Mutating a minibinder against a nuclear transport factor 2 family protein

The target is a nuclear transport factor 2 family protein from Bacteroidota.

Target sequence: MDKRAIAEAFSTGNFEPCLPYVTQETIWNTPGEQYLTGKGEIEAFCRTIAAYFASVTTDFRQLGVIEDDSGVAINGTAEFIRDGQLVSRASSCDVYRFDESNRIISIHSYCITERETPMSKKQPA

Starting binder: SKKEKARELLRLIRELKRLVKAEDKAAREMLDIIAEQLEKVLEEGKLGSLKAAESMFRFYEKVMEDADREVREKMEEIRRVIAQ

Backbone model:
């Protein structure tokens, strides 16, 4: 897989094809929430996320991608749906760095979960 | 009619049951993975990460908050039908 394909798969929760590119030195940092190092920790966290994903339908929408020779940045949104009802919505940006062999050096994730109060904040009093 | 009301309540009860079952399955799987990580911390020579387990638990908490809200909203829907 090329760098962009790896990043897009990982950012959409399709972790299995990405695991061969995760090493013992790979860092996955979500500032203020989690800091994971190495394939063992990252795979375990991915399995935890996948267990949740199996309980919902996920509607991913990629808003943009920026890439260069060694990195990919992806921002987008995810809506999590169960029985036709919106459970949760998140906005995210994931920044990937790769080595020359397409192994993942680092993933920096920034995730903002929308609160329970939806869109009526635009209305004035 | 009471039969129409009963049919609607039955549908909603079945939806609530499916919701609770799906959430319970996910919760158990997540807790199993967290427990596996903690077992590695406790076993000599294993490379377990307490920090990773704590992060997985924080993710679990966020998921359960959403699950709690879903159950409450479904129960409110059922109450509205009962009150009709």
């Amino acid at each position: 897989m090329d760098k962009r394909a790896i990043a897009e798969a990982f950012s959409t929760g399709n972790f299995e094809p990405c695991l061969p590119y995760v090493t013992q030195e790979t860092i996955w940092n979500t500032p203020g929430e989690q800091y994971l190092t190495g394939k063992g920790e990252i795979e375990a966290f991915c399995r935890t996320i996948a267990a949740y994903f199996a309980s919902v339908t996920t509607d991913f929408r990629q808003l943009g991608v920026i890439e260069d020779d060694s990195g990919v940045a992806i921002n987008g949104t995810a809506e999590f749906i169960r029985d036709g009802q919106l459970v949760s919505r998140a906005s995210s940006c994931d920044v990937y760095r790769f080595d020359e062999s397409n192994r993942i050096i680092s993933i920096h994730s920034y995730c903002i979960t929308e609160r329970e109060t939806p869109m009526s904040k635009k209305q004035p009093a | 009619s009471k039969k129409e009301k009963a049919r609607e309540l039955l549908r909603l009860i079945r939806e609530l049951k499916r919701l609770v079952k799906a959430e319970d399955k996910a919760a158990r799987e997540m807790l199993d993975i967290i427990a596996e990580q903690l077992e590695k911390v406790l076993e000599e020579g294993k490379l377990g990460s307490l920090k990773a387990a704590e992060s997985m638990f924080r993710f679990y908490e966020k998921v359960m908050e959403d699950a709690d809200r879903e159950v409450r909203e479904k129960m409110e829907e059922i109450r509205r039908v009962i009150a009709q």

All structures and binding outcomes here are computed, and none has been measured.

Trial 1 makes E23R, E29R, I33L and D66E in the starting binder, our first reference. On the target, these residues respectively form a salt bridge with R82, graze A51, rest against A44, R47 and T48, and contact V87. With these mutations, affinity will probably stay put. Binder E66 adds hydrogen bonds to target Y52 and S88, but R23 loses the bridge and L33 keeps only target R47, so gains and losses may cancel.

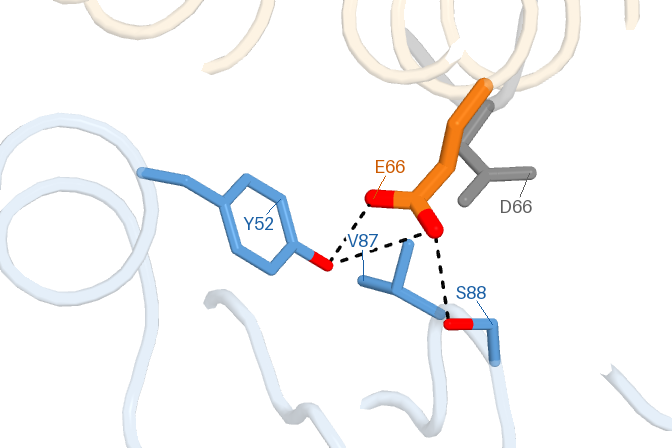
D66E near target Y52, V87 and S88, with the old side chain gray, the new one orange and target residues blue. Throughout, dashed lines are the polar contacts of just the one model drawn; the description keeps to bonds found in a majority of the models.

Trial 2 makes A22L, S49L, K62R and E70R. Binder A22 brushes target S55 and R82, S49 hydrogen-bonds to target E41, and K62 and E70 pair with target E33 and R82, respectively. Against the reference, predicted binding is far weaker. The complex cannot be modelled reliably, though placing an arginine beside target R82 is one plausible problem.

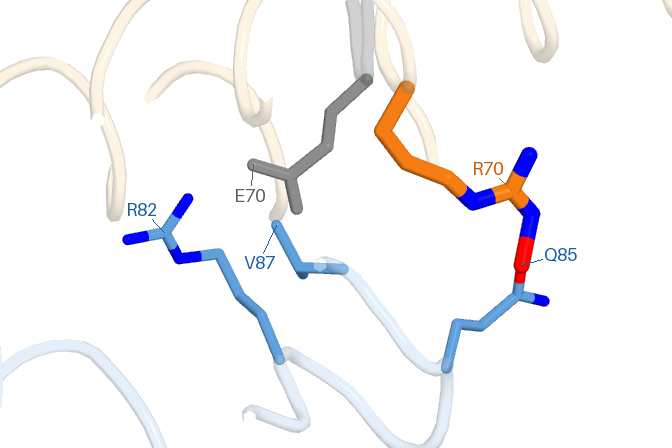
E70R with target R82, Q85 and V87.

Trial 3 combines I33V, where the isoleucine lies against target A44, R47 and T48, with A67P, at a loop position without steady contact. The predicted verdict is improved binding, and this becomes the reference. The pose shifts, with V33 keeping target A44 and R47. Binder E65 takes over the salt bridge to target R82 from E23 and E70 and also meets target V87, while binder E29 settles against target A51. Either the smaller valine or a stiffer loop could favor this seating.

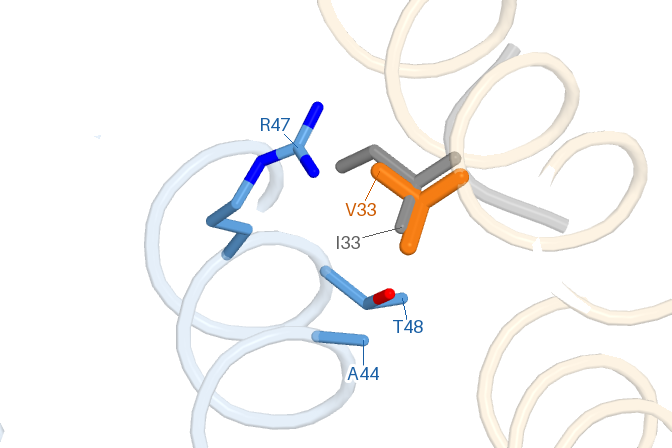
I33V with target A44, R47 and T48.

Trial 4 makes L38A, off the interface, and M56S, replacing a methionine that leans on target A44 and F45. Affinity will probably increase, and both mutations carry forward. S56 hydrogen-bonds to target T48, binder S55 reaches target F45, and binder K51 pairs with target E41. A smaller residue at 56 may let the binder's third helix sit more snugly, although L38A could contribute.

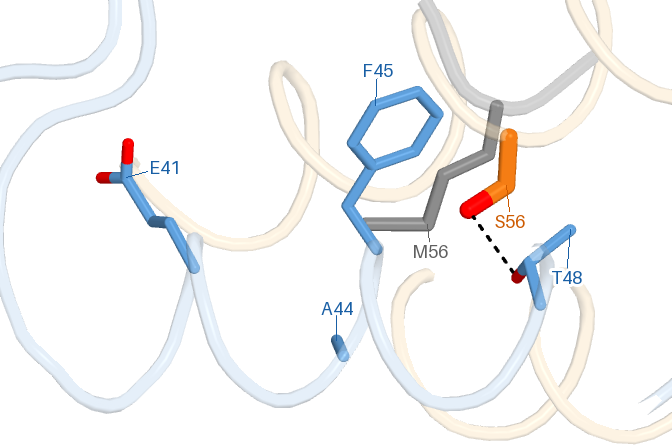
M56S with target E41, A44, F45 and T48.

Trial 5 makes A52F and S55N in that helix, where A52 rests on target E41 and S55 on target Q34 and F45. Compared with the reference, modelled binding is much weaker. No dependable pose emerges, and I suspect there is too little room for larger side chains here.

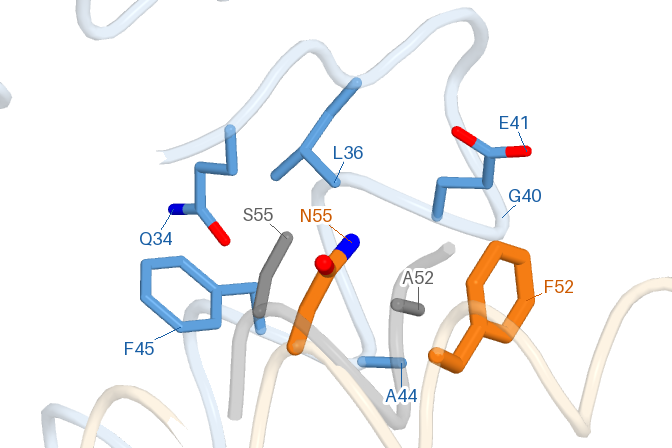
A52F and S55N with target Q34, L36, E41, A44 and F45.

Trial 6 makes V33I and S56A. The valine contacts target A44 and R47, and the serine hydrogen-bonds to target T48. The computed verdict is steady, so the reference stays. I33 keeps only target R47, while A56 still touches target T48. The hydrogen bond seems dispensable, suggesting that small size matters more at 56.

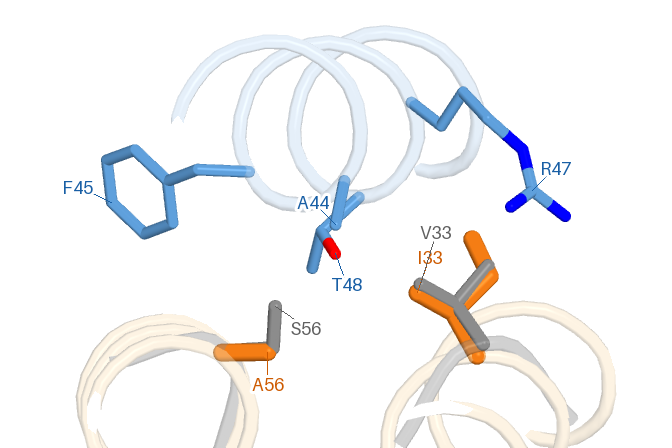
V33I and S56A with target A44, F45, R47 and T48.

Trial 7 makes K51H and S56M, changing the binder's partners for target E41 and T48. With this pair, affinity is expected to decrease. H51 has no lasting contact, M56 returns to target A44 and F45, and binder S55 comes off F45. This undoes the contacts gained in trial 4, consistent with methionine propping the helix away.

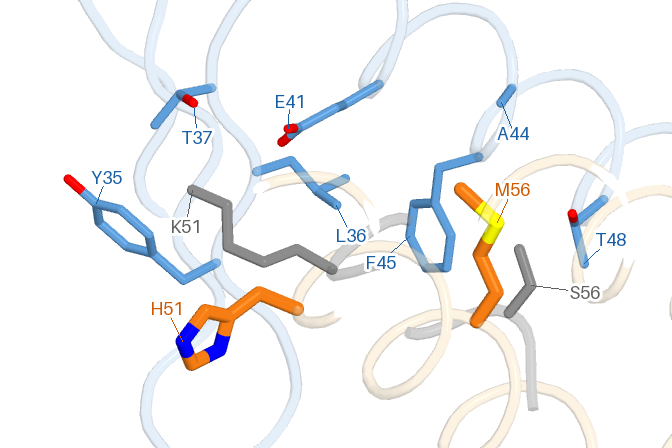
K51H and S56M with target Y35, E41, A44, F45 and T48.

Trial 8 makes S56E and E65M. The serine bonds to target T48, and the glutamate pairs with target R82 beside V87. Relative to the reference, predicted binding is weaker. E56 lies against target A44, F45 and T48, an awkward setting for a charge, while M65 loses the salt bridge and only skims target V87. Either could be costly.

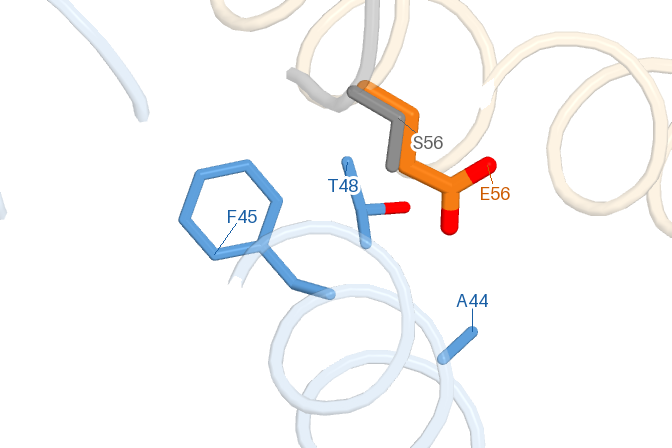
S56E with target A44, F45 and T48.

Trial 9 makes A26E and E65Y. Binder A26 lightly touches target A51, Y52 and S55, while E65 holds target R82. The verdict is far worse predicted binding. Y65 leaves R82 and E26 picks it up, but the binder's second helix rearranges, with E29, M30 and V33 losing target A51, T48 and A44, respectively. A bridge from this position apparently cannot make up for those losses.

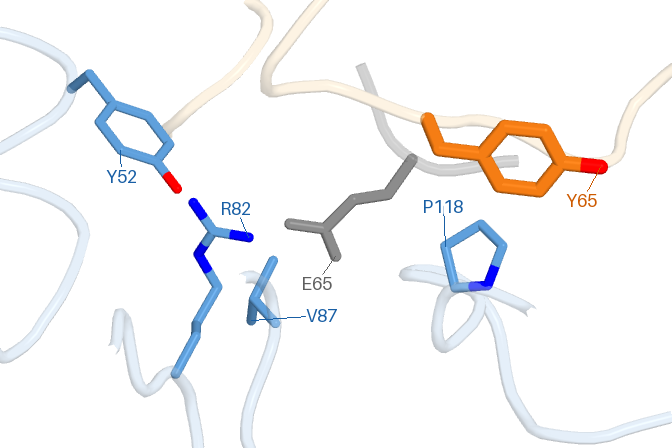
E65Y with target Y52, R82, V87 and P118.

Trial 10 makes L47E, K51N, S55A and E61Y. Binder L47 and E61 have no stable contacts, K51 pairs with target E41, and S55 touches target Q34 and F45. Affinity will probably rise, and all four enter the reference. A55 adds target L36 to its neighbors, N51 gives up the salt bridge, and E47 and Y61 stay clear of the target. Alanine favors helices and suits the nonpolar surface of target L36 and F45, making it a plausible but unproven source of the gain.

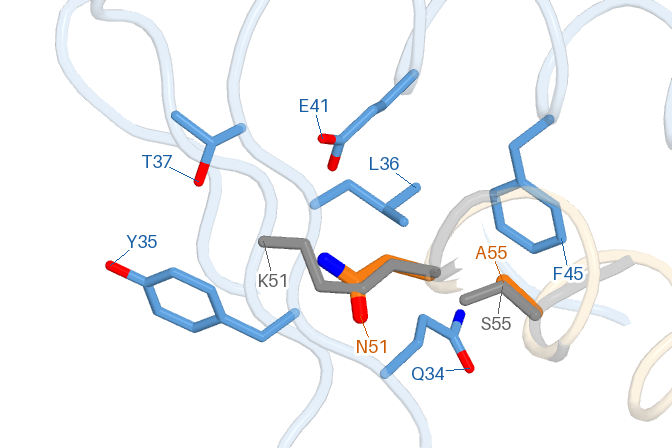
S55A and K51N with target Q34, Y35, L36, E41 and F45.

Trial 11 makes V33S, E36S, S49A and E65F. On the target, these residues respectively rest on A44 and R47, pair with R47, graze E41, and pair with R82. Set against the reference, computed binding is weaker. S33 hydrogen-bonds to target T48, but binder S56 stops doing so, and both salt bridges disappear. Leaving the two target arginines without these acidic partners probably hurts.

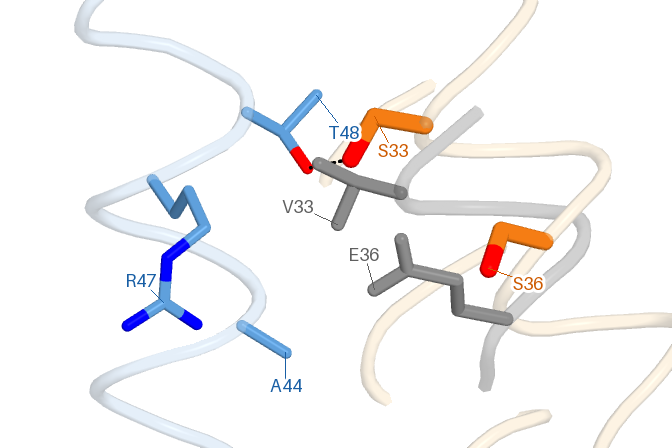
V33S and E36S with target A44, R47 and T48.

Trial 12 makes A52M and E65K, where the alanine sits on target E41 and the glutamate holds target R82. The predicted verdict is much worse. M52 spreads across target L36, E41, A44 and F45, yet binder A55 loses L36 and V33 loses A44, as though the methionine were a wedge. K65 makes no steady contact and may be repelled by target R82.

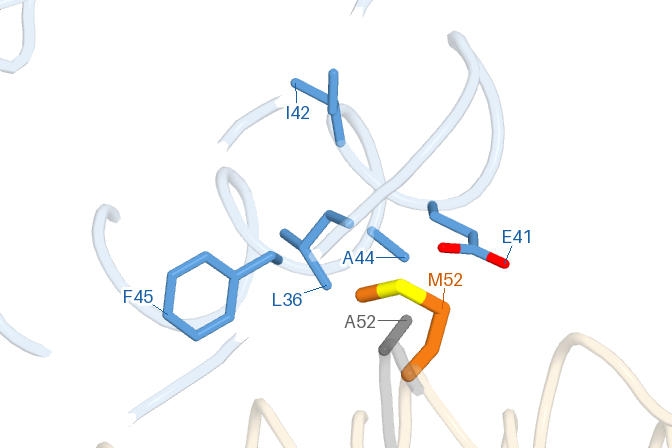
A52M with target L36, E41, A44 and F45.

Trial 13 pairs E39K, away from the interface, with S56N, at the serine bonded to target T48. With these changes, affinity will probably fall sharply. The model finds no trustworthy placement for the binder. Asparagine may already be too large at 56, though the charge reversal at 39 cannot be excluded.

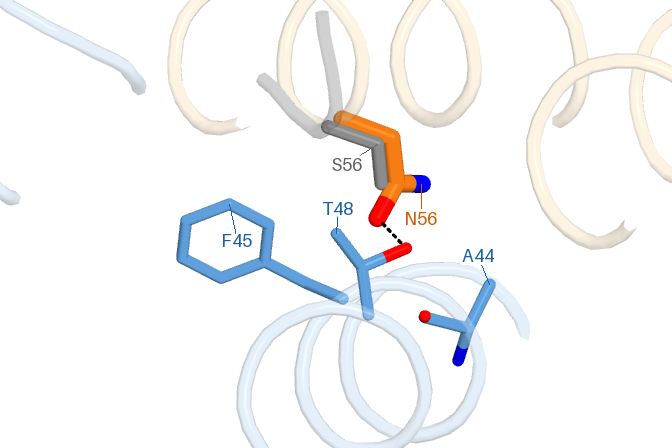
S56N with target A44, F45 and T48.

Trial 14 makes M30D, S56Q, R58Y and K62V. Binder M30 lies on target T48 and Y52, S56 bonds to T48, and R58 and K62 hold the backbone and carboxylate of target E33. Versus the reference, predicted binding is far weaker. The pose is too uncertain to read, and with hydrophobic and polar contacts changed together, no single cause stands out.

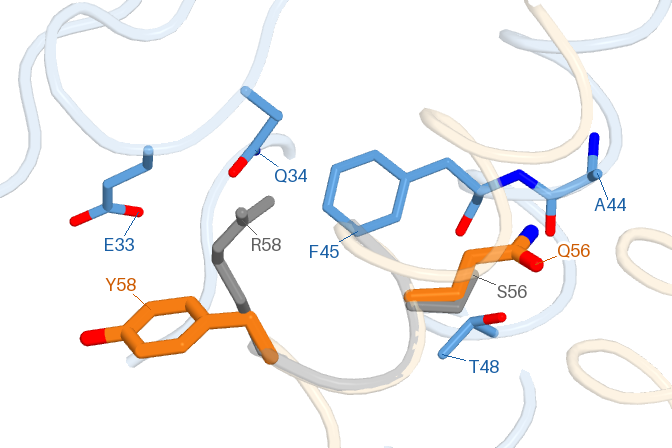
S56Q and R58Y, overlaid on the reference pose, with target E33, Q34, A44, F45 and T48.

Trial 15 makes V33D and S49D. The valine rests on target A44 and R47, and the serine brushes target E41. The modelled verdict is worse. D33 forms no salt bridge with target R47, binder E36 loses its own, and binder K40 comes close to that like-charged arginine. D49 makes no steady contact, perhaps repelled by target E41. Position 33 seems better served by a nonpolar residue.

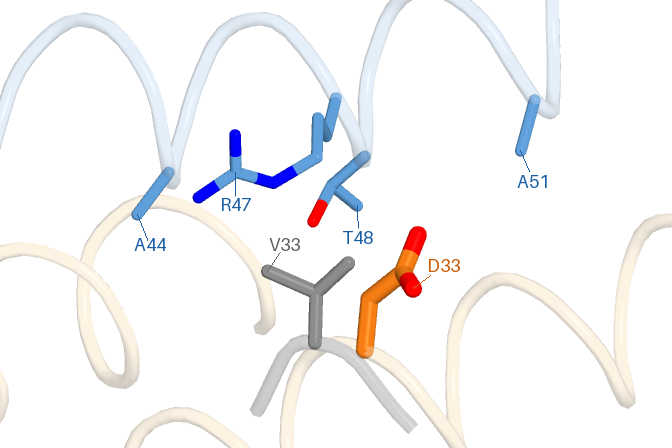
V33D with target A44, R47, T48 and A51.

Trial 16 makes M30H and F59V. Both original residues contact target T48 and Y52, and F59 also covers target F45 and I49. Affinity is expected to drop steeply. H30 makes only glancing contact and V59 retains just target F45, so much of this hydrophobic patch is probably left unfilled.

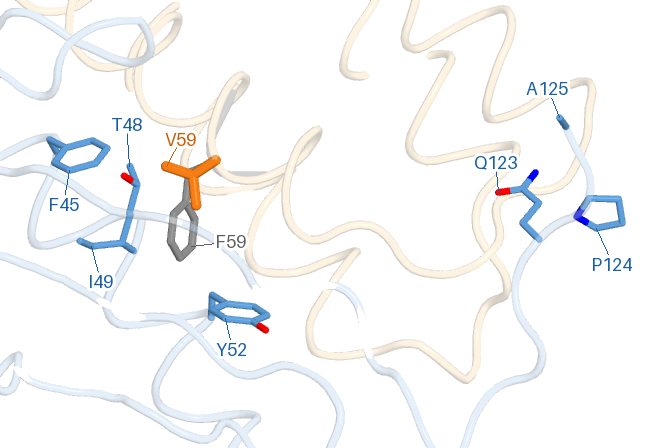
F59V with target F45, T48, I49 and Y52.

Trial 17 makes A26E, E29Y, E36Y and V63A. On the target, these residues respectively skim A51, Y52 and S55, rest on A51, pair with R47, and contact Y52. Next to the reference, predicted binding is much weaker. E26 meets target A51, A54 and S55, Y29 reaches target R47, and A63 keeps target Y52. However, binder Y36 and V33 lose R47, which may outweigh the additions.

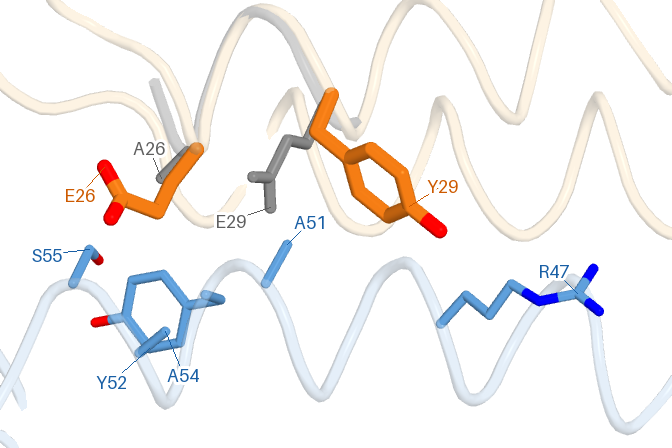
A26E and E29Y with target R47, A51, Y52, A54 and S55.

Trial 18 makes A26L and N51Y. Both residues touch the target only lightly, A26 at A51, Y52 and S55, and N51 at Y35, L36 and E41. The computed verdict is worse. Y51 remains peripheral, and L26 presses more firmly on its neighbors while binder M30 loses target Y52 and V33 loses target A44. Bulk at 26 may displace the second helix, which would also fit the glutamate variants.

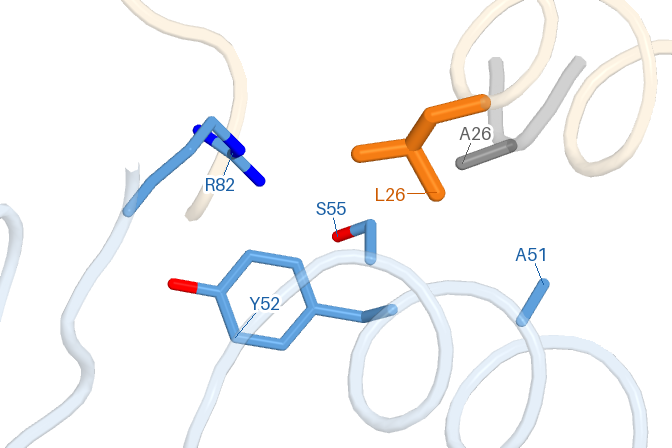
A26L with target A51, Y52, S55 and R82.

The best design overall comes from trial 10 and carries I33V, L38A, L47E, K51N, S55A, M56S, E61Y and A67P. It is predicted to bind far better than the start, with a confidently modelled interface.

Final binder: SKKEKARELLRLIRELKRLVKAEDKAAREMLDVIAEQAEKVLEEGKEGSLNAAEASFRFYYKVMEDPDREVREKMEEIRRVIAQ

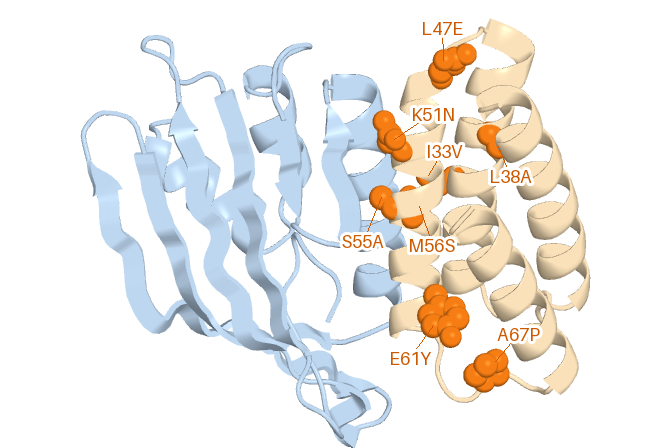
The final complex, with the target pale blue, the binder pale orange and side chains that differ from the start as orange spheres.

For this target, the predictions favor a binder that fits closely around the helix running from target E41 to S55. Large hydrophobic residues suit binder positions 30 and 59: methionine against target T48 and Y52, and phenylalanine over F45, T48, I49 and Y52. Binder V63 adds to the cover of Y52, and a modest aliphatic residue at 33 meets target A44 and R47. Small side chains are favored nearby, with alanine at binder positions 26, 52 and 55, and serine or alanine at 56.

Around the rim, the favored design pairs binder E36 with target R47 and binder E65 with target R82, while binder R58 and K62 hold target E33. Every variant replacing E65 is predicted to bind more weakly, whereas the salt bridge to target E41 appears expendable. Since the mutations always come in groups, these preferences are inferences. They argue against bulk at binder positions 26, 52, 55 and 56, polar or smaller replacements at 30 and 59, polar residues at 33, and removing the acidic partners of target R47 and R82.